Mutating a nanobody against a TfoX C-terminal domain-containing protein

The target was a TfoX C-terminal domain-containing protein from Planctomycetota, with this sequence: MLTWACVGESSMSSKIRMLRNIGPLSSRWLRDAGLIFVDQLRSLGPVAVYQLLQSKGYPVSRNLLWALAAGLQDRDWRELTLDEKSQLEKQLLE

The starting nanobody, numbered sequentially along its chain, was: QVQLVESGGGLVQAEGSLRLSCLVSGDINDFYVLGWYRQAPGKQREFVARIFPEDLINYADSVRGRFTISKDNSKKTLYLQMGSLQPEDTAVYYCRLQFGKIYWGQGTQVTVSS

Predicted starting complex, target first:
Amino acid sequence: MLTWACVGESSMSSKIRMLRNIGPLSSRWLRDAGLIFVDQLRSLGPVAVYQLLQSKGYPVSRNLLWALAAGLQDRDWRELTLDEKSQLEKQLLE
Amino acid sequence: QVQLVESGGGLVQAEGSLRLSCLVSGDINDFYVLGWYRQAPGKQREFVARIFPEDLINYADSVRGRFTISKDNSKKTLYLQMGSLQPEDTAVYYCRLQFGKIYWGQGTQVTVSS
Repeated sequence: MLTWACVGESSMSSKIRMLRNIGPLSSRWLRDAGLIFVDQLRSLGPVAVYQLLQSKGYPVSRNLLWALAAGLQDRDWRELTLDEKSQLEKQLLE
Repeated sequence: QVQLVESGGGLVQAEGSLRLSCLVSGDINDFYVLGWYRQAPGKQREFVARIFPEDLINYADSVRGRFTISKDNSKKTLYLQMGSLQPEDTAVYYCRLQFGKIYWGQGTQVTVSS
């Protein structure tokens, strides 16, 4: 029987609760919004996920946007550059 | 490859109605955002309406109550039903898809005369 490691990470979507930068509270908000797997976040992109949570009334902040964007790149959210943050802010206005 | 094609634009009298369509072609799953944006002459493109997963819908304040966004999954088509149209609704209307990246349609002109 193949383990999940033998099937490879590319054949199974990781769970959001395991995503870097995402704590228990944010994970709960995402799950309550119907988002369980990282591939769902990847399809929507960090800006749309932020807007979805905001539209549902969660008290989101820009730190959550940074956390989502960086987490999808397997980076610490504090490592995002000013240019990267500026591009995310621009997408919010579109 | 994903493509978006808008249709249904035209000339309409104030207080009239119009329905825009956007045909979505290509392979996508259910985790996307579809919406409408518009750009009036000399202005920046602005948000009109969007549908999130599980059919959560947002409207811009300027169109709430007059416009209705909807989709037909079997026809892979997004709609914008526009009612109580006013001259300030005159713009090119664009279909937008967020699915991995952002896709835009070519736009369809809506002109509302007084």

Every structure and binding effect here was computed by a prediction model rather than measured.

The first variant put tyrosine in place of the binder's Phe31 (CDR1), methionine in place of Pro53 (CDR2) and tyrosine in place of Phe99 (CDR3). In a word, the prediction was better. Tyr31 still lay against the target's Leu35 and Gln40, but added a hydrogen bond to Gln40. Met53 and Tyr99 kept their predecessors' contacts with target Leu44 and Ser43, respectively. The new bond may have helped, though no mutation was tested alone. This became the working design.

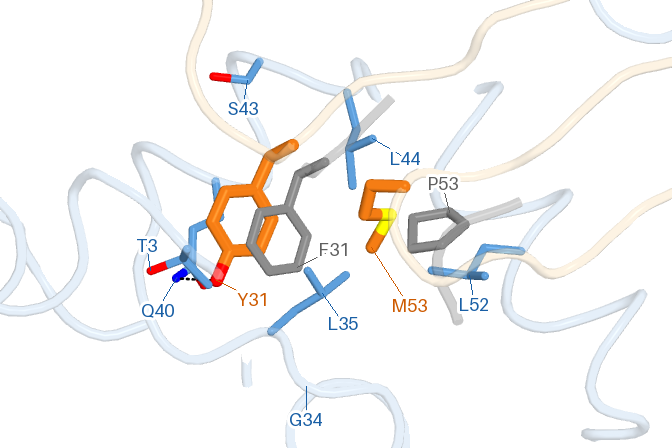
Tyr31 and Met53 near target Leu35, Gln40 and Leu44, with old side chains gray, new ones orange and target residues blue. In every panel, a dashed line is a polar contact in that particular model; the text follows the consensus of the predictions, so the two can differ.

Next came serine in place of Asp30, phenylalanine in place of Tyr31 and valine in place of Met53. Here predicted binding fell sharply, and the model could not place the binder reliably. Asp30 had hydrogen-bonded to the target backbone at Thr3 and Trp4, Tyr31 to Gln40, and Met53 had rested on Leu44. Any of these could have mattered.

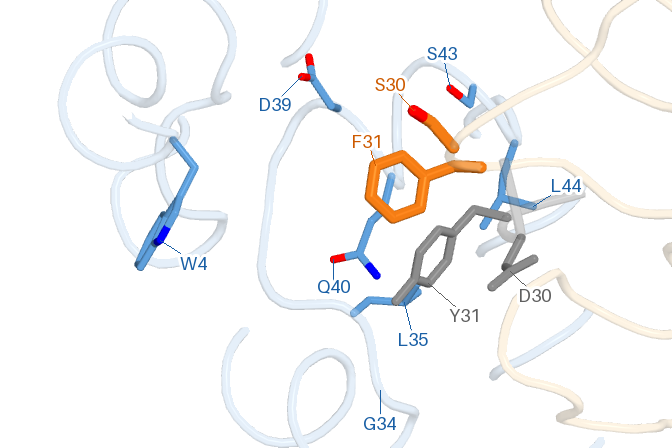
Phe31 and Ser30 with target Trp4, Leu35 and Gln40.

With the working design as the baseline, glycine in place of Tyr31 greatly lowered predicted affinity. A backbone hydrogen bond reached the target's Gln40, but no ring remained to cover Leu35. The binder shifted and Met53 left target Leu44, suggesting that the ring helped seat the loops.

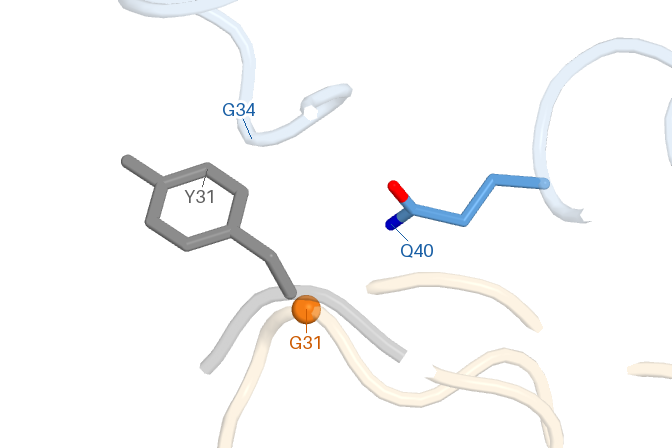
Glycine in place of Tyr31 near target Gly34 and Gln40, with the old binder overlaid on the new pose.

Introducing tyrosine in place of Val33 in CDR1 cut expected affinity steeply and left no dependable pose. Valine had only grazed the target's Leu44 and Ala48, so there may have been too little room for a ring.

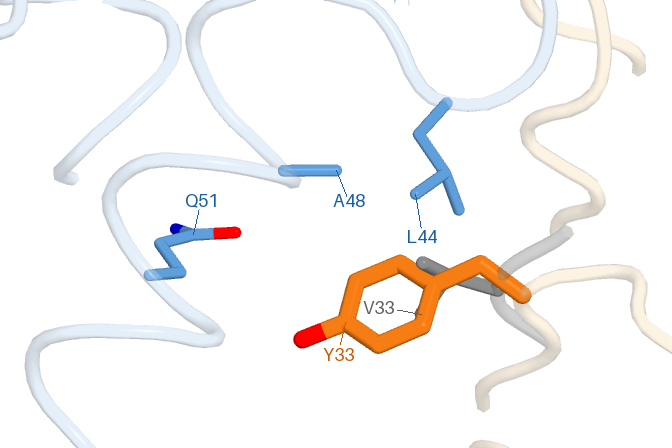
Tyrosine in place of Val33, overlaid on the earlier pose beside target Leu44, Ala48 and Gln51.

If I had to sum up the prediction for glycine in place of Glu54 in CDR2, it'd be neutral. Glutamate had only brushed the target's Ala33 and Lys56, and glycine made no lasting contact, so little seemed to be at stake. The mutation was not kept.

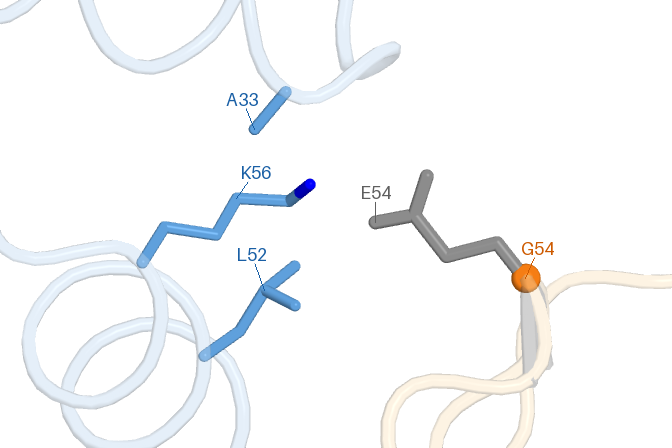
Glycine in place of Glu54 near target Ala33, Leu52 and Lys56.

In CDR3, threonine in place of Gln98 together with tyrosine in place of Gly100 raised predicted binding substantially. Thr98 gave up glutamine's hydrogen bond to the target's Leu44 backbone and made only light contact. Tyr100 kept glycine's backbone bond to Ser43, while also lying across Asp39, Arg42 and Ser43 and hydrogen-bonding to Asp39. A broad ring with a polar tip plausibly suited this polar stretch of helix. Both mutations joined the working design.

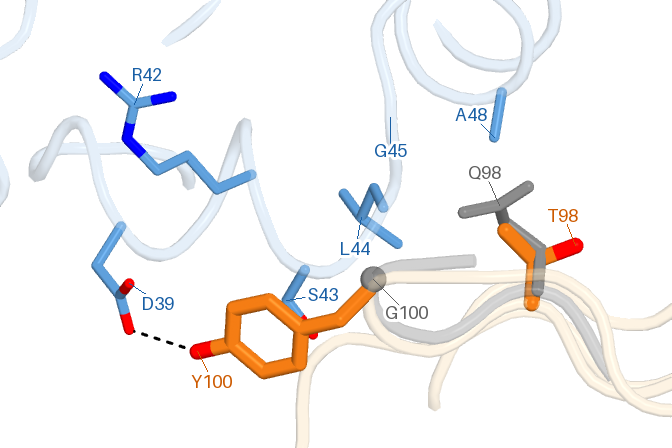
Tyr100 and Thr98 with target Asp39, Arg42, Ser43 and Leu44.

Against that new baseline, arginine in place of Thr98 lowered computed affinity drastically, leaving the pose uncertain. Threonine had sat at the edge of the target's Ser43 and Leu44. Glutamine had fitted there earlier, so arginine's extra length or charge may have been the trouble.

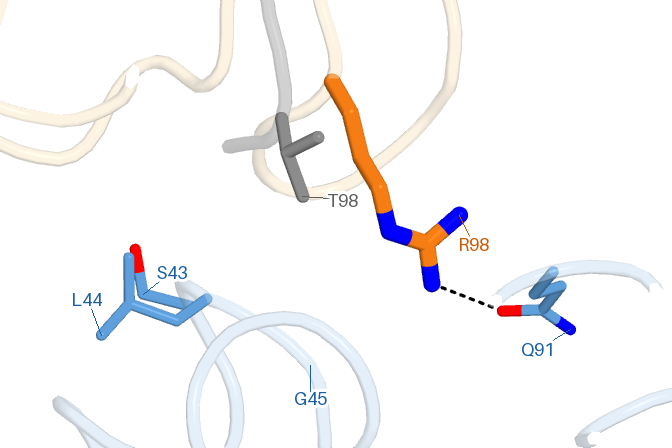
Arginine in place of Thr98 near target Ser43, Leu44 and Gly45.

Introducing asparagine in place of Arg50 (CDR2), arginine in place of Tyr99 and serine in place of Tyr100 greatly reduced predicted affinity. No convincing complex emerged. Arg50 had hydrogen-bonded to the backbone of the target's Glu94, Tyr99 had skimmed Ser43, and Tyr100 had covered Asp39, Arg42 and Ser43. The blame could not be divided among them.

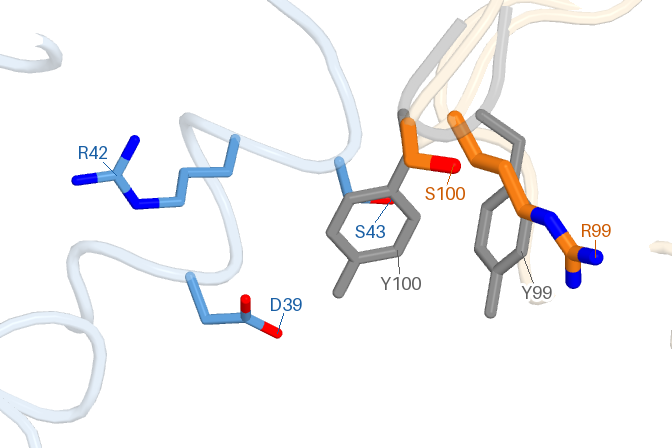
Ser100 and Arg99, overlaid on the earlier pose beside target Asp39, Arg42 and Ser43.

For valine in place of Leu56 in CDR2, the one-word forecast was better. Leucine had rested on the target's Leu52 and Ser55, and valine met both plus Lys56. Farther away, the binder's Asp27 gained contact with target Cys6, and framework Lys71 and Lys76 with target Trp4. The shorter side chain perhaps let the binder settle more snugly. Val56 was carried forward.

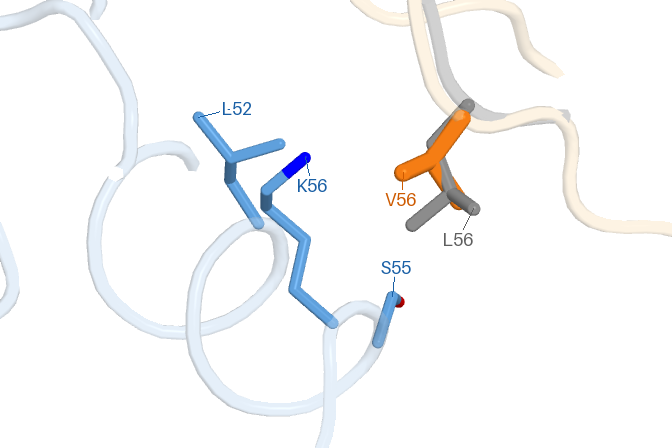
Valine in place of Leu56 near target Leu52, Ser55 and Lys56, with the old binder overlaid on the new pose.

Tryptophan in place of Tyr31, paired with serine in place of Tyr100, lowered predicted binding. Trp31 spread onto the target's Gly34 and Leu44 but lost the hydrogen bond to Gln40, while Ser100 retained only the backbone bond to Ser43. The binder moved, pulling its Val24 and Ile28 off target Trp4. Either mutation could have been responsible.

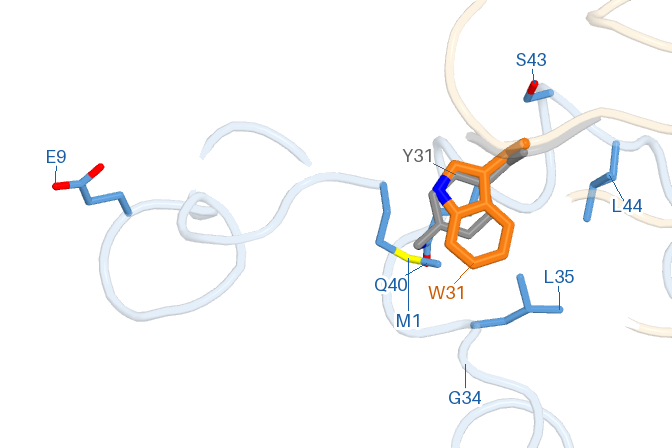
Tryptophan in place of Tyr31 among target Gly34, Leu35, Gln40 and Leu44.

Relative to the working design, histidine in place of Tyr31 reduced expected affinity. It preserved the hydrogen bonds to the target's Gln40 and Ser43 but no longer covered Leu35, and the shifted binder lost contacts with Trp4 and Cys6. Hydrogen bonding alone was apparently not enough at this position.

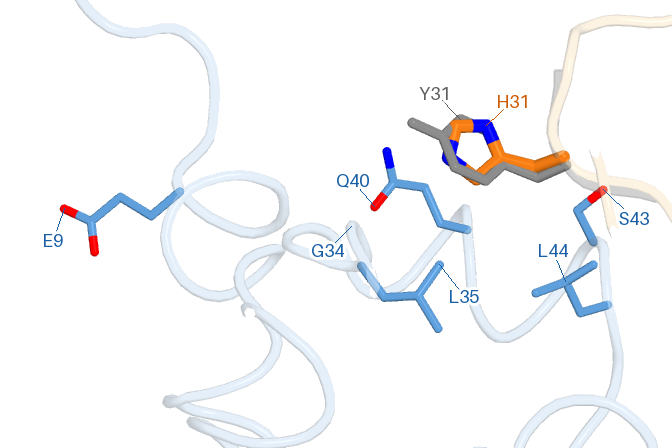
Histidine in place of Tyr31 near target Leu35, Gln40 and Ser43.

Introducing serine in place of Asn29 and asparagine in place of Asp30, both in CDR1, lowered modelled affinity. Position 29 made only glancing contact either way, but Asn30 dropped aspartate's hydrogen bond and packing with the target's Thr3. The binder's Ile28 also lost its backbone bond to target Ala5, so the pair may have loosened CDR1's hold on the target's N-terminal loop.

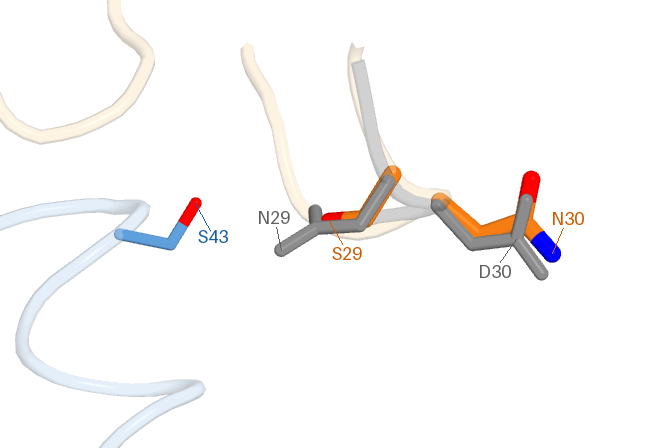
Asn30 and Ser29 near target Ser43, with the old binder overlaid on the new pose.

Another variant combined histidine in place of Ile28 (CDR1), leucine in place of Phe52 (CDR2) and arginine in place of Tyr100. In short, the prediction was much worse, with no trustworthy pose. Ile28 had leaned on the target's Trp4, Phe52 on Ala48, Gln51 and Leu52, and Tyr100 on the helix around Arg42. Disturbing these separate patches together obscured which mattered most.

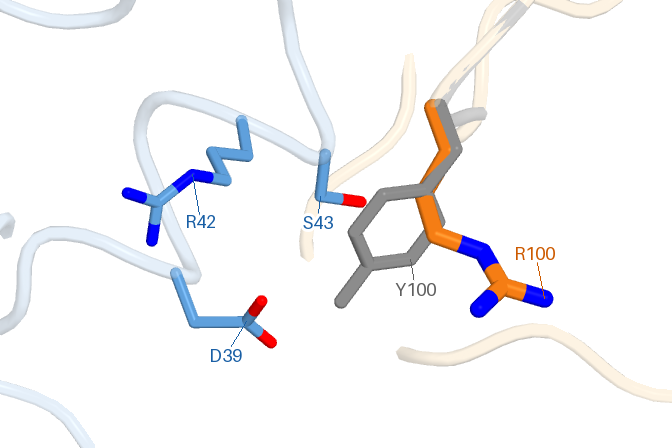
Arginine in place of Tyr100, overlaid on the earlier pose beside target Asp39, Arg42 and Ser43.

On its own, glycine in place of Tyr100 weakened predicted binding. The backbone bond to the target's Ser43 survived, but the ring's packing and the hydrogen bond to Asp39 disappeared, along with some CDR1 contacts. Because Thr98 stayed, this reversal showed that the tyrosine itself contributed.

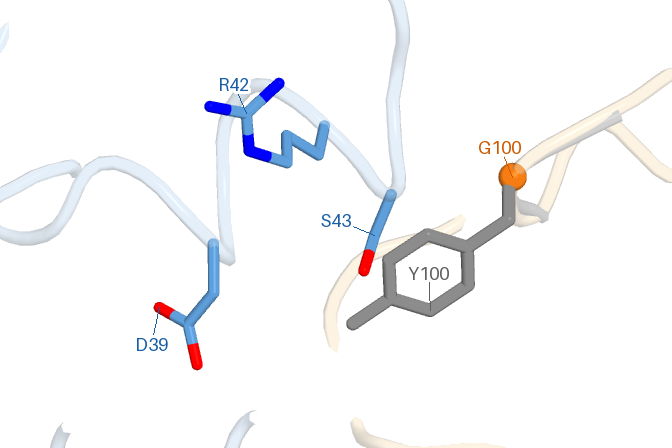
Glycine in place of Tyr100 near target Asp39, Arg42 and Ser43.

Compared with the working design, histidine in place of Phe52 lowered predicted affinity by a wide margin. It still met the target's Ala48 and Gln51 but let go of Leu52. The binder shifted and lost contacts with Trp4 and Cys6, even as its Met53 moved onto target Leu35 and Leu52. A smaller, more polar ring was probably a poor match for this largely hydrophobic helix face.

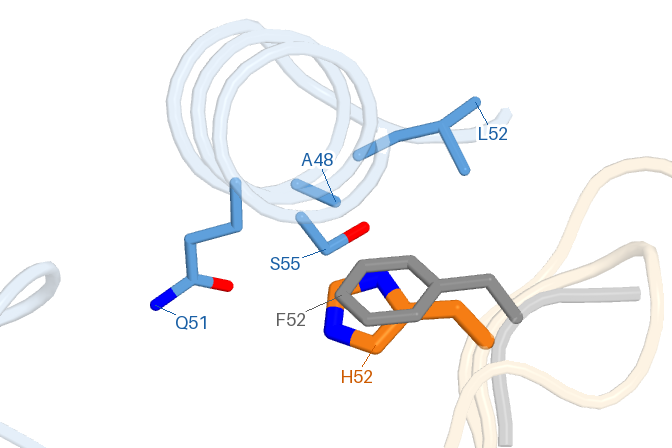
Histidine in place of Phe52 near target Ala48, Gln51 and Leu52.

Introducing tryptophan in place of Asn29 with asparagine in place of Glu54 decreased expected affinity. Trp29 found no stable partner, and Asn54 only brushed the target's Ala33 and Leu52. The pose changed and contacts with Trp4 and Cys6 were lost. Both original residues had been peripheral, so their own contacts did not explain the drop.

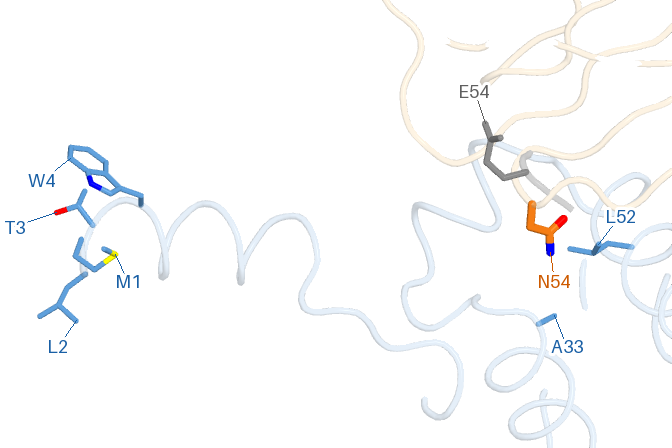
Asparagine in place of Glu54 with target Thr3, Trp4, Ala33 and Leu52.

Then came lysine in place of Tyr31, alanine in place of Asn58 (CDR2) and phenylalanine in place of Tyr100. Summed up, the forecast was far worse. Lys31 only skimmed the target's Leu35 and Gln40, Ala58 lost the hydrogen bond to Ser55, and Phe100 kept just a backbone bond to Ser43 as the binder shifted. Phenylalanine lacks the hydroxyl that could bond to Asp39, but its share of the loss was not isolated.

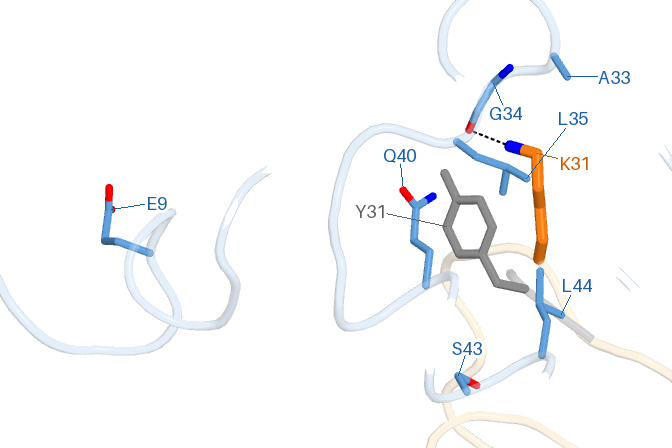
Lysine in place of Tyr31 near target Leu35, Gln40 and Ser43.

The best design overall carried Tyr31, Met53, Val56, Thr98, Tyr99 and Tyr100. It was predicted to bind far better than the starting nanobody, with a confidently modelled interface. Its sequence was: QVQLVESGGGLVQAEGSLRLSCLVSGDINDYYVLGWYRQAPGKQREFVARIFMEDVINYADSVRGRFTISKDNSKKTLYLQMGSLQPEDTAVYYCRLTYYKIYWGQGTQVTVSS

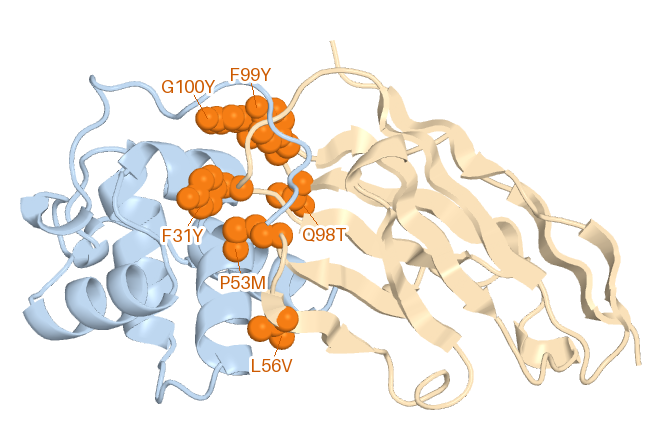
The final complex, with the target pale blue, the binder pale orange and side chains that differ from the start as orange spheres.

The predictions favored aromatic side chains at binder positions 31, 52 and 100. Tyr31 both covered the target's Leu35 and hydrogen-bonded to Gln40. Phe52 supplied a hydrophobic ring for Ala48, Gln51 and Leu52, while Tyr100 spanned Asp39, Arg42 and Ser43 and bonded to Asp39. Compact valine was preferred to leucine at 56, and small residues sufficed at 33 and 98.

The favored pose also held the target's Trp4 with CDR1 and framework residues, including Val24 and Ile28, a grip that many weaker variants loosened. Polar contacts from binder Asp30, Arg50 and Asn58 to target Thr3, Glu94 and Ser55, respectively, looked worth keeping, though those residues were only changed in combinations. The predictions argued against tyrosine at 33, arginine at 98, histidine at 31 or 52, and stripping either Tyr31 or Tyr100 back to glycine.